Fitting a nanobody to the hydrophobic face of a Streptomycetaceae secreted protein

A binder for this secreted protein from Streptomycetaceae had to cover a patch of leucines and valines on β-strands while accommodating a glutamine and exposed backbone groups at its edge. Beside the patch lay a helix bearing small alanine and threonine side chains. All binding effects described here came from a model's assessment of predicted interfaces, so both structures and outcomes were computed rather than measured.

Target sequence: MATAAAAWATVLVRRHLIHAMVPLPTGQWLVQHKPNGPVQLLEGPAAILNLTASIQRQLRTARPDSR

Starting nanobody: QLQLVESGGGLVQAGGSMRLSCAASGSISNYPMGWHRQAPGKQRELVAAILKESTNYDDSVKGRFTISRDNTKNTVYLQMNSLKVEDTAVYYCARYTRDPDTPGPYWGQGTQVTVSS

Co-folded model of the target and the binder:
Amino acid sequence: MATAAAAWATVLVRRHLIHAMVPLPTGQWLVQHKPNGPVQLLEGPAAILNLTASIQRQLRTARPDSR
Amino acid sequence: QLQLVESGGGLVQAGGSMRLSCAASGSISNYPMGWHRQAPGKQRELVAAILKESTNYDDSVKGRFTISRDNTKNTVYLQMNSLKVEDTAVYYCARYTRDPDTPGPYWGQGTQVTVSS
């Protein structure tokens, strides 16, 4: 869903978890994790949702779940 | 309202070089920019994109094509070397949004690149 992917992209950037996320007119996304890092191409909204889930797992692993 | 005008396309022999230009009617500073292409019967595909200084290239053009920008001239370039017949397409310039809430994207009208063997 393009709307859900756009919402999560906004959250990831606002929370400083990803430096830049740029929707392309083709439905693809350009993603840059760090300010001077490589720019990755993701093929569509599902890839953004998968990226979001991966980051959420990383956050849980990096800090102990208190609840 | 923003206009993008591509130029520099034409006929070239395989192995040749060509430089495309994309002149914007307004500022492109702080906007991600890109080149897409569409061959007959195919979907429009990303060729190269440039954020501030960081780039992304389709695997089929890496090492052969270079995207660059001149923000003072509001112009984006695509230098194409070692051209192949499969590079034949209409090439479109785009200015992307900076985030999902920013107006855009904007497309140019396209310029034809034809690579003959």
């Amino acid at each position: 869903m393009a709307t859900a992917a756009a919402a999560w992209a906004t959250v990831l950037v606002r929370r400083h978890l990803i430096h830049a996320m740029v929707p392309l007119p083709t439905g693809q996304w350009l993603v840059q994790h760090k300010p001077n890092g490589p720019v990755q191409l993701l093929e569509g909204p599902a890839a953004i949702l998968n990226l979001t889930a991966s980051i959420q797992r990383q956050l849980r692993t990096a800090r102990p779940d208190s609840r | 309202q923003l206009q993008l005008v591509e130029s520099g396309g034409g006929l070239v022999q395989a192995g040749g070089s060509m430089r495309l230009s994309c002149a914007a009617s307004g500022s492109i500073s702080n906007y991600p920019m890109g080149w897409h292409r569409q061959a007959p019967g195919k979907q429009r595909e990303l060729v190269a994109a440039i954020l501030k200084e960081s780039t992304n290239y389709d695997d089929s053009v890496k090492g052969r094509f270079t995207i660059s920008r001149d923000n003072t001239k509001n112009t984006v370039y695509l230098q194409m070397n070692s051209l192949k017949v499969e590079d034949t397409a209409v090439y479109y310039c785009a200015r992307y949004t900076r985030d999902p809430d920013t107006p855009g994207p904007y497309w140019g009208q396209g310029t034809q690149v034809t690579v003959s063997s």

Residues are numbered sequentially along each chain, without an antibody numbering scheme. Initially, binder P32 in CDR1 lay against target V22, while A49, L51, S54 and N56 in CDR2 covered target L30, Q32 and V39. In CDR3, Y96 and P105 met the target's V22 to P25 stretch, and P100 reached helix residue A6. Framework L46 touched target L24 and L41, and framework W107 touched P25. Each step was built on and compared with the best design so far, called the reference.

Step 1 modeled P32I with N56T, and the pair appeared to impair binding severely. Binder P32 had touched target V22, while N56 had rested on target L30 and V39 and hydrogen-bonded to the V39 backbone. The variant could not be placed reliably, so neither substitution could be singled out.

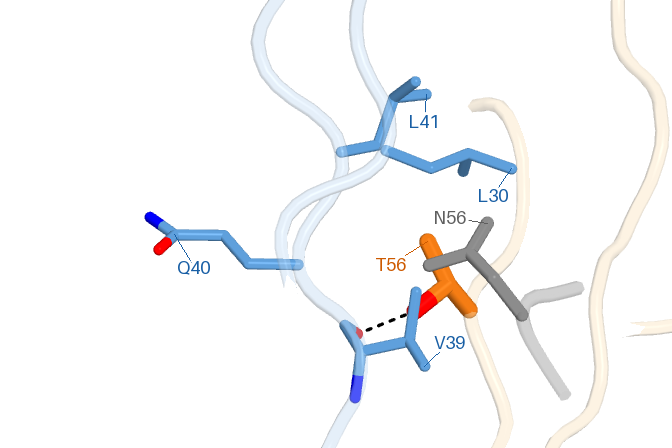
Binder substitution N56T near target L30, V39, Q40 and L41, with the old side chain gray, the new one orange and target residues blue. Throughout, dashed lines are the polar contacts of just the one model drawn; some don't hold up in repeat predictions, and the text doesn't count them.

Carrying N56V in step 2, the nanobody probably bound about as well as the reference, which was retained. Valine kept contact with target V39 but gave up L30 and the hydrogen bond, and binder P100 left target A6. Hydrophobic contact with V39 may have offset these losses.

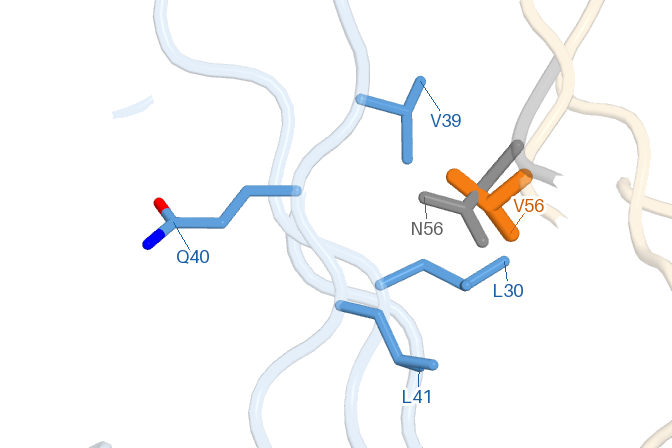
Binder N56V beside target L30, V39, Q40 and L41.

As a result of D101F in step 3, predicted affinity increased, and this design became the reference. The CDR3 aspartate had no consistent partner, whereas phenylalanine lay against target A6 and A7. Their small methyl side chains plausibly left a shallow nonpolar surface better suited to a ring than to a charge.

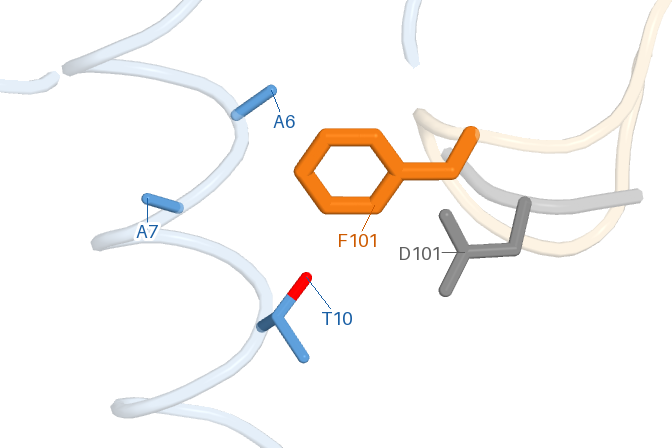
Binder D101F beside target A6, A7 and T10.

Step 4 modeled P32L, which appeared to weaken binding greatly. Proline had contacted target V22, but leucine yielded no dependable complex. The larger side chain may have crowded this part of the interface.

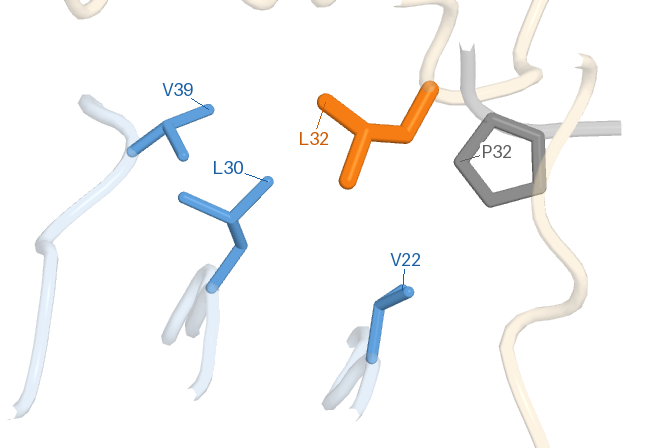
Binder P32L near target V22, L30 and V39.

With P100R in step 5, the nanobody was probably a weaker binder than the reference. There, proline had touched target A6 and W29. Arginine found no lasting partner, and binder F101 also lost target A6 and A7, suggesting that proline helped position its neighbor.

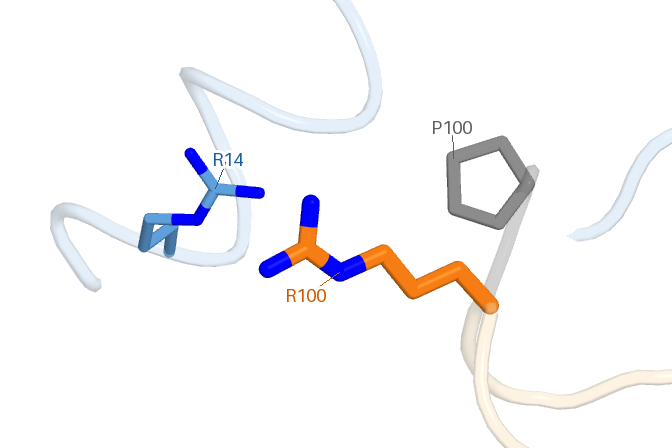
Binder P100R near target R14, with the old binder overlaid on the new pose.

Following L51W in step 6, computed affinity fell. Tryptophan kept leucine's contacts with target V22, L30 and V39 and added A20. Around it, binder S54 traded hydrogen bonds to target Q32 and the G37 backbone for one to the V39 backbone, and binder N56 lost target L30. Binder K52 gained a bond to target Q32, and binder L46 reached target Q28. The bulky ring seemingly rearranged CDR2 at a cost that the new contacts did not repay.

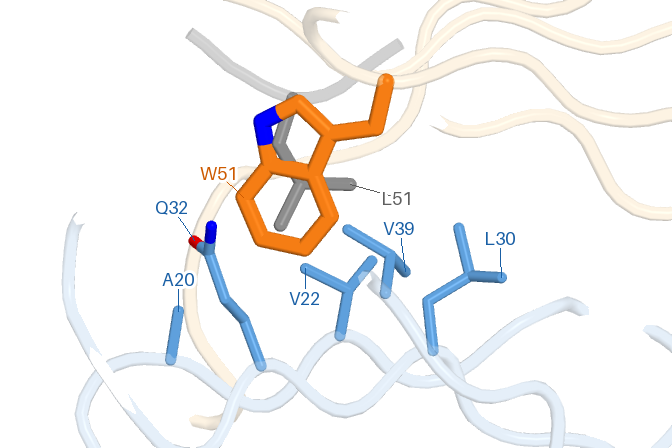
Binder L51W among target A20, V22, L30, Q32 and V39.

Step 7 combined P32L and S54G, which appeared to impair binding heavily. No reliable arrangement emerged. Glycine removed the hydroxyl of a serine that had bonded to target Q32 and the G37 backbone, but P32L had already fared as badly alone, leaving the effect of S54G unknown.

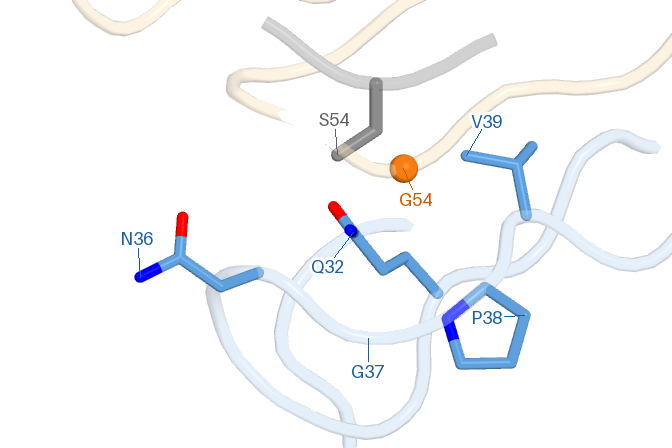
Binder S54G near target Q32 and the N36 to V39 stretch.

Carrying A49M and N56I in step 8, the binder was probably far weaker than the reference. Both original residues had touched target L30, so enlarging them together may have overfilled that space. The model gave no trustworthy placement with which to check this.

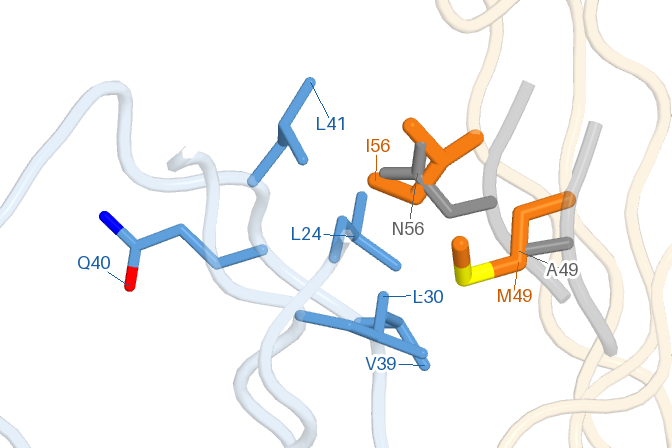
Binder A49M and N56I near target L24, L30, V39 and L41.

As a result of P32A in step 9, predicted affinity rose, and A32 joined F101 in the reference. Alanine kept the contact with target V22, while binder L51 lost its own. The contacts did not explain the gain, although a preference for a small residue would also fit the leucine and isoleucine results.

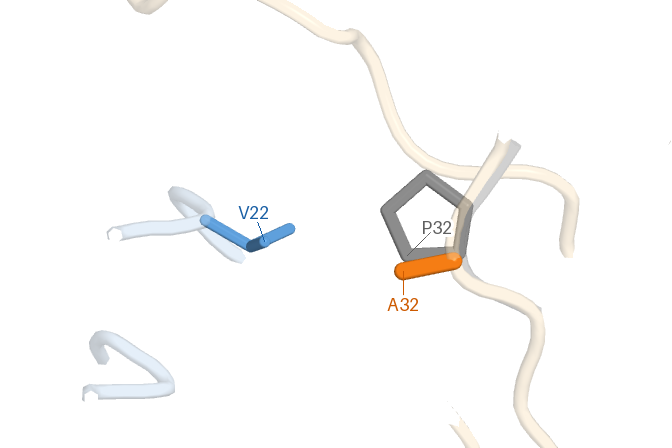
Binder P32A beside target V22.

Step 10 modeled A49S with Y96W, and binding appeared to suffer greatly. Alanine had met target L30, and tyrosine had spanned target V22, L24 and P25. The new complex was too uncertain to interpret; a hydroxyl against leucine, an oversized ring, or both could have been responsible.

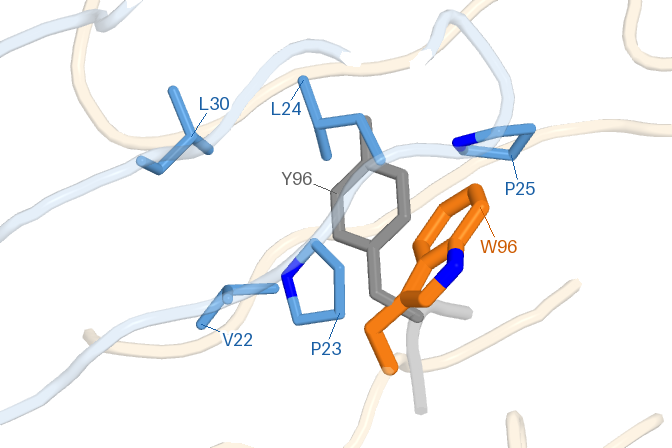
Binder Y96W near target V22, P23, L24, P25 and L30.

With N56P in step 11, the nanobody probably bound much more weakly. Proline still touched target V39 but lost L30 and the backbone hydrogen bond. Binder L51 also left target L30, and binder S54 exchanged its bond to target Q32 for contact with V39. Proline's constrained backbone may have distorted CDR2.

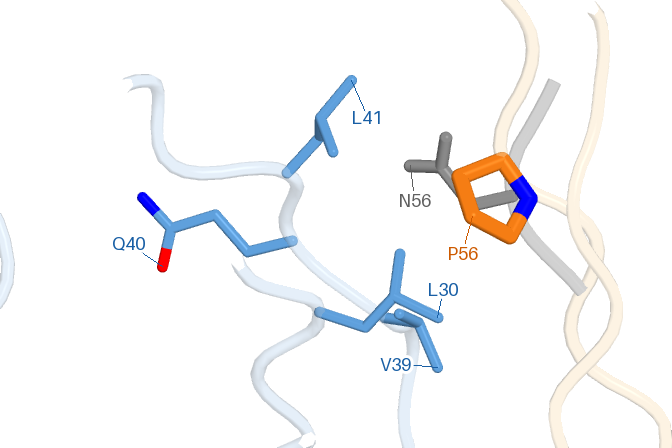
Binder N56P beside target L30, V39, Q40 and L41.

After Y96H in step 12, computed affinity dropped sharply, and the binder had no convincing position on the target. The smaller, more polar histidine was presumably a poor replacement for tyrosine over target V22, L24 and P25.

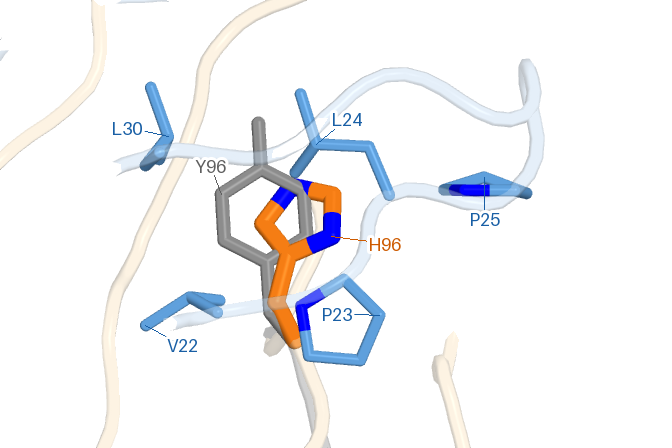
Binder Y96H near target V22, P23, L24, P25 and L30.

Step 13 modeled T97L with F101Y, which appeared to impair binding. Binder residue 97 only grazed target V22 and P23, before and after. Tyrosine at 101 lost phenylalanine's hold on target A6 and A7, although binder Y96 gained target L30. Losing the helix contact was a plausible cause, but either substitution could have brought it about.

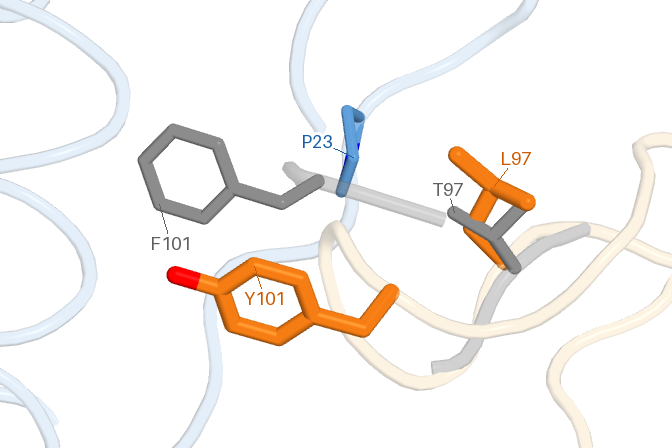
Binder T97L and F101Y with target P23, the old binder overlaid on the new pose.

Carrying N56G in step 14, the binder was probably much weaker than the reference. Glycine lost target L30 and the hydrogen bond and only skimmed V39, while binder L51 shifted from target L30 and V39 to V22. Since valine had been tolerated without that bond, the loss of side-chain packing or added flexibility seemed the likelier cause.

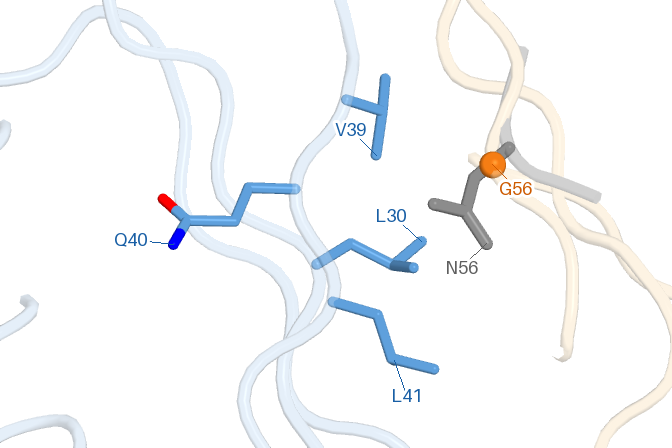
Binder N56G beside target L30, V39, Q40 and L41.

As a result of N56T and F101D in step 15, predicted affinity decreased steeply. Threonine made only glancing contact with target L30, V39 and L41, without the hydrogen bond, and binder L51 lost target L30. Aspartate gave up target A6 and A7, undoing step 3, so both regions may have contributed.

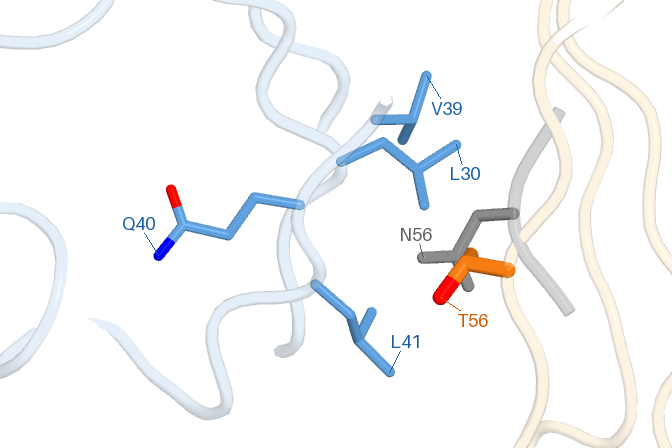
Binder N56T beside target L30, V39, Q40 and L41.

Step 16 modeled T97M, which appeared to leave binding essentially unaffected and was not kept. Like threonine, methionine merely brushed target V22 and P23, consistent with a peripheral position. Binder P100 gained target P23 without evident benefit.

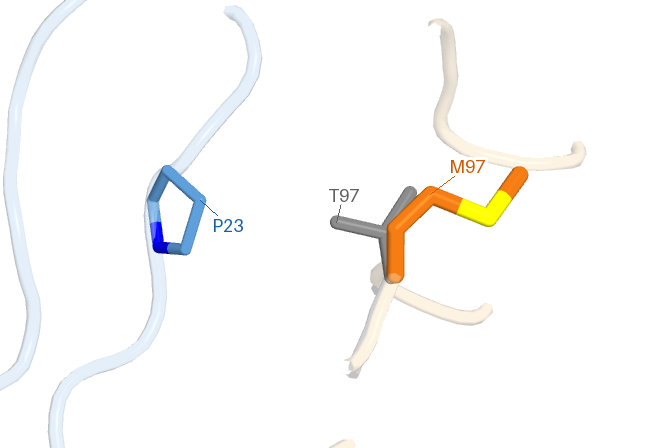
Binder T97M near target P23.

Carrying L51I and P105A in step 17, the nanobody was probably a stronger binder, and it became the reference. Isoleucine kept target L30 and V39 and exchanged Q32 for A20, while alanine preserved the contact with target P25. Binder Y96 gained target L30 as binder N56 lost it, and binder P103 reached target P23. A closer nonpolar fit or a more relaxed CDR3 could have helped, but neither substitution was tested alone.

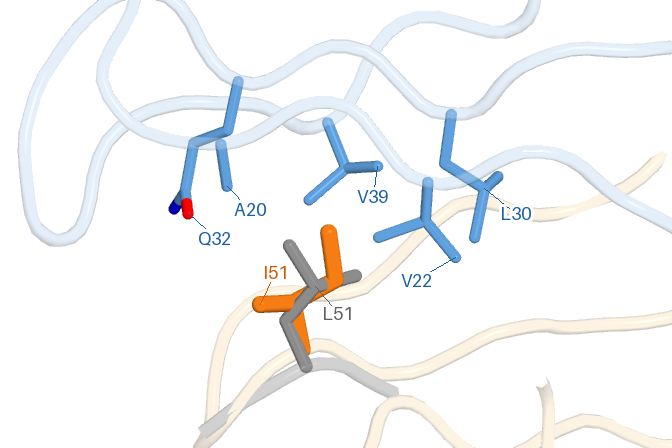
Binder L51I among target A20, V22, L30, Q32 and V39.

The best design overall carried P32A, L51I, D101F and P105A. It had a confidently modeled interface and was predicted to bind far better than the starting nanobody.

Final sequence: QLQLVESGGGLVQAGGSMRLSCAASGSISNYAMGWHRQAPGKQRELVAAIIKESTNYDDSVKGRFTISRDNTKNTVYLQMNSLKVEDTAVYYCARYTRDPFTPGAYWGQGTQVTVSS

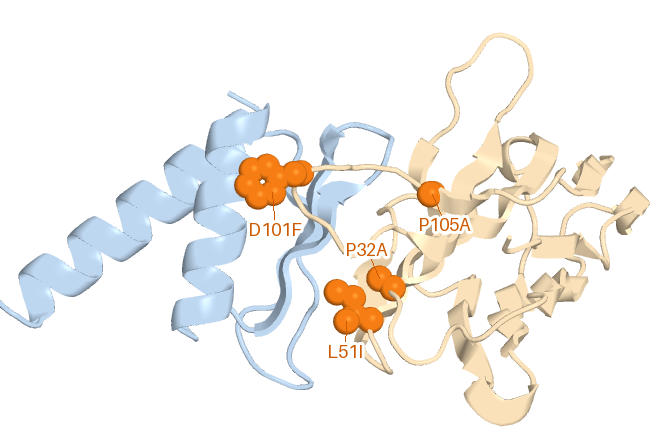
The final complex, with the target pale blue, the binder pale orange and side chains that differ from the start shown as orange spheres.

Taken together, the predictions favored closely sized nonpolar groups across the target's strands: alanine at binder position 32 against V22, tyrosine at 96 over V22, L24, P25 and L30, and an aliphatic residue at 51 over L30 and V39. Binder I51 and A105 were favored as a pair, while L46, A49 and W107 supplied further contacts. At the polar edge, binder S54 bonded to target Q32 and G37, and position 56 accepted asparagine or valine against target V39. On the target's helix, the predictions favored binder F101 with P100 beside it. They disfavored leucine at 32, tryptophan at 51, glycine or proline at 56, histidine at 96, arginine at 100 and aspartate at 101.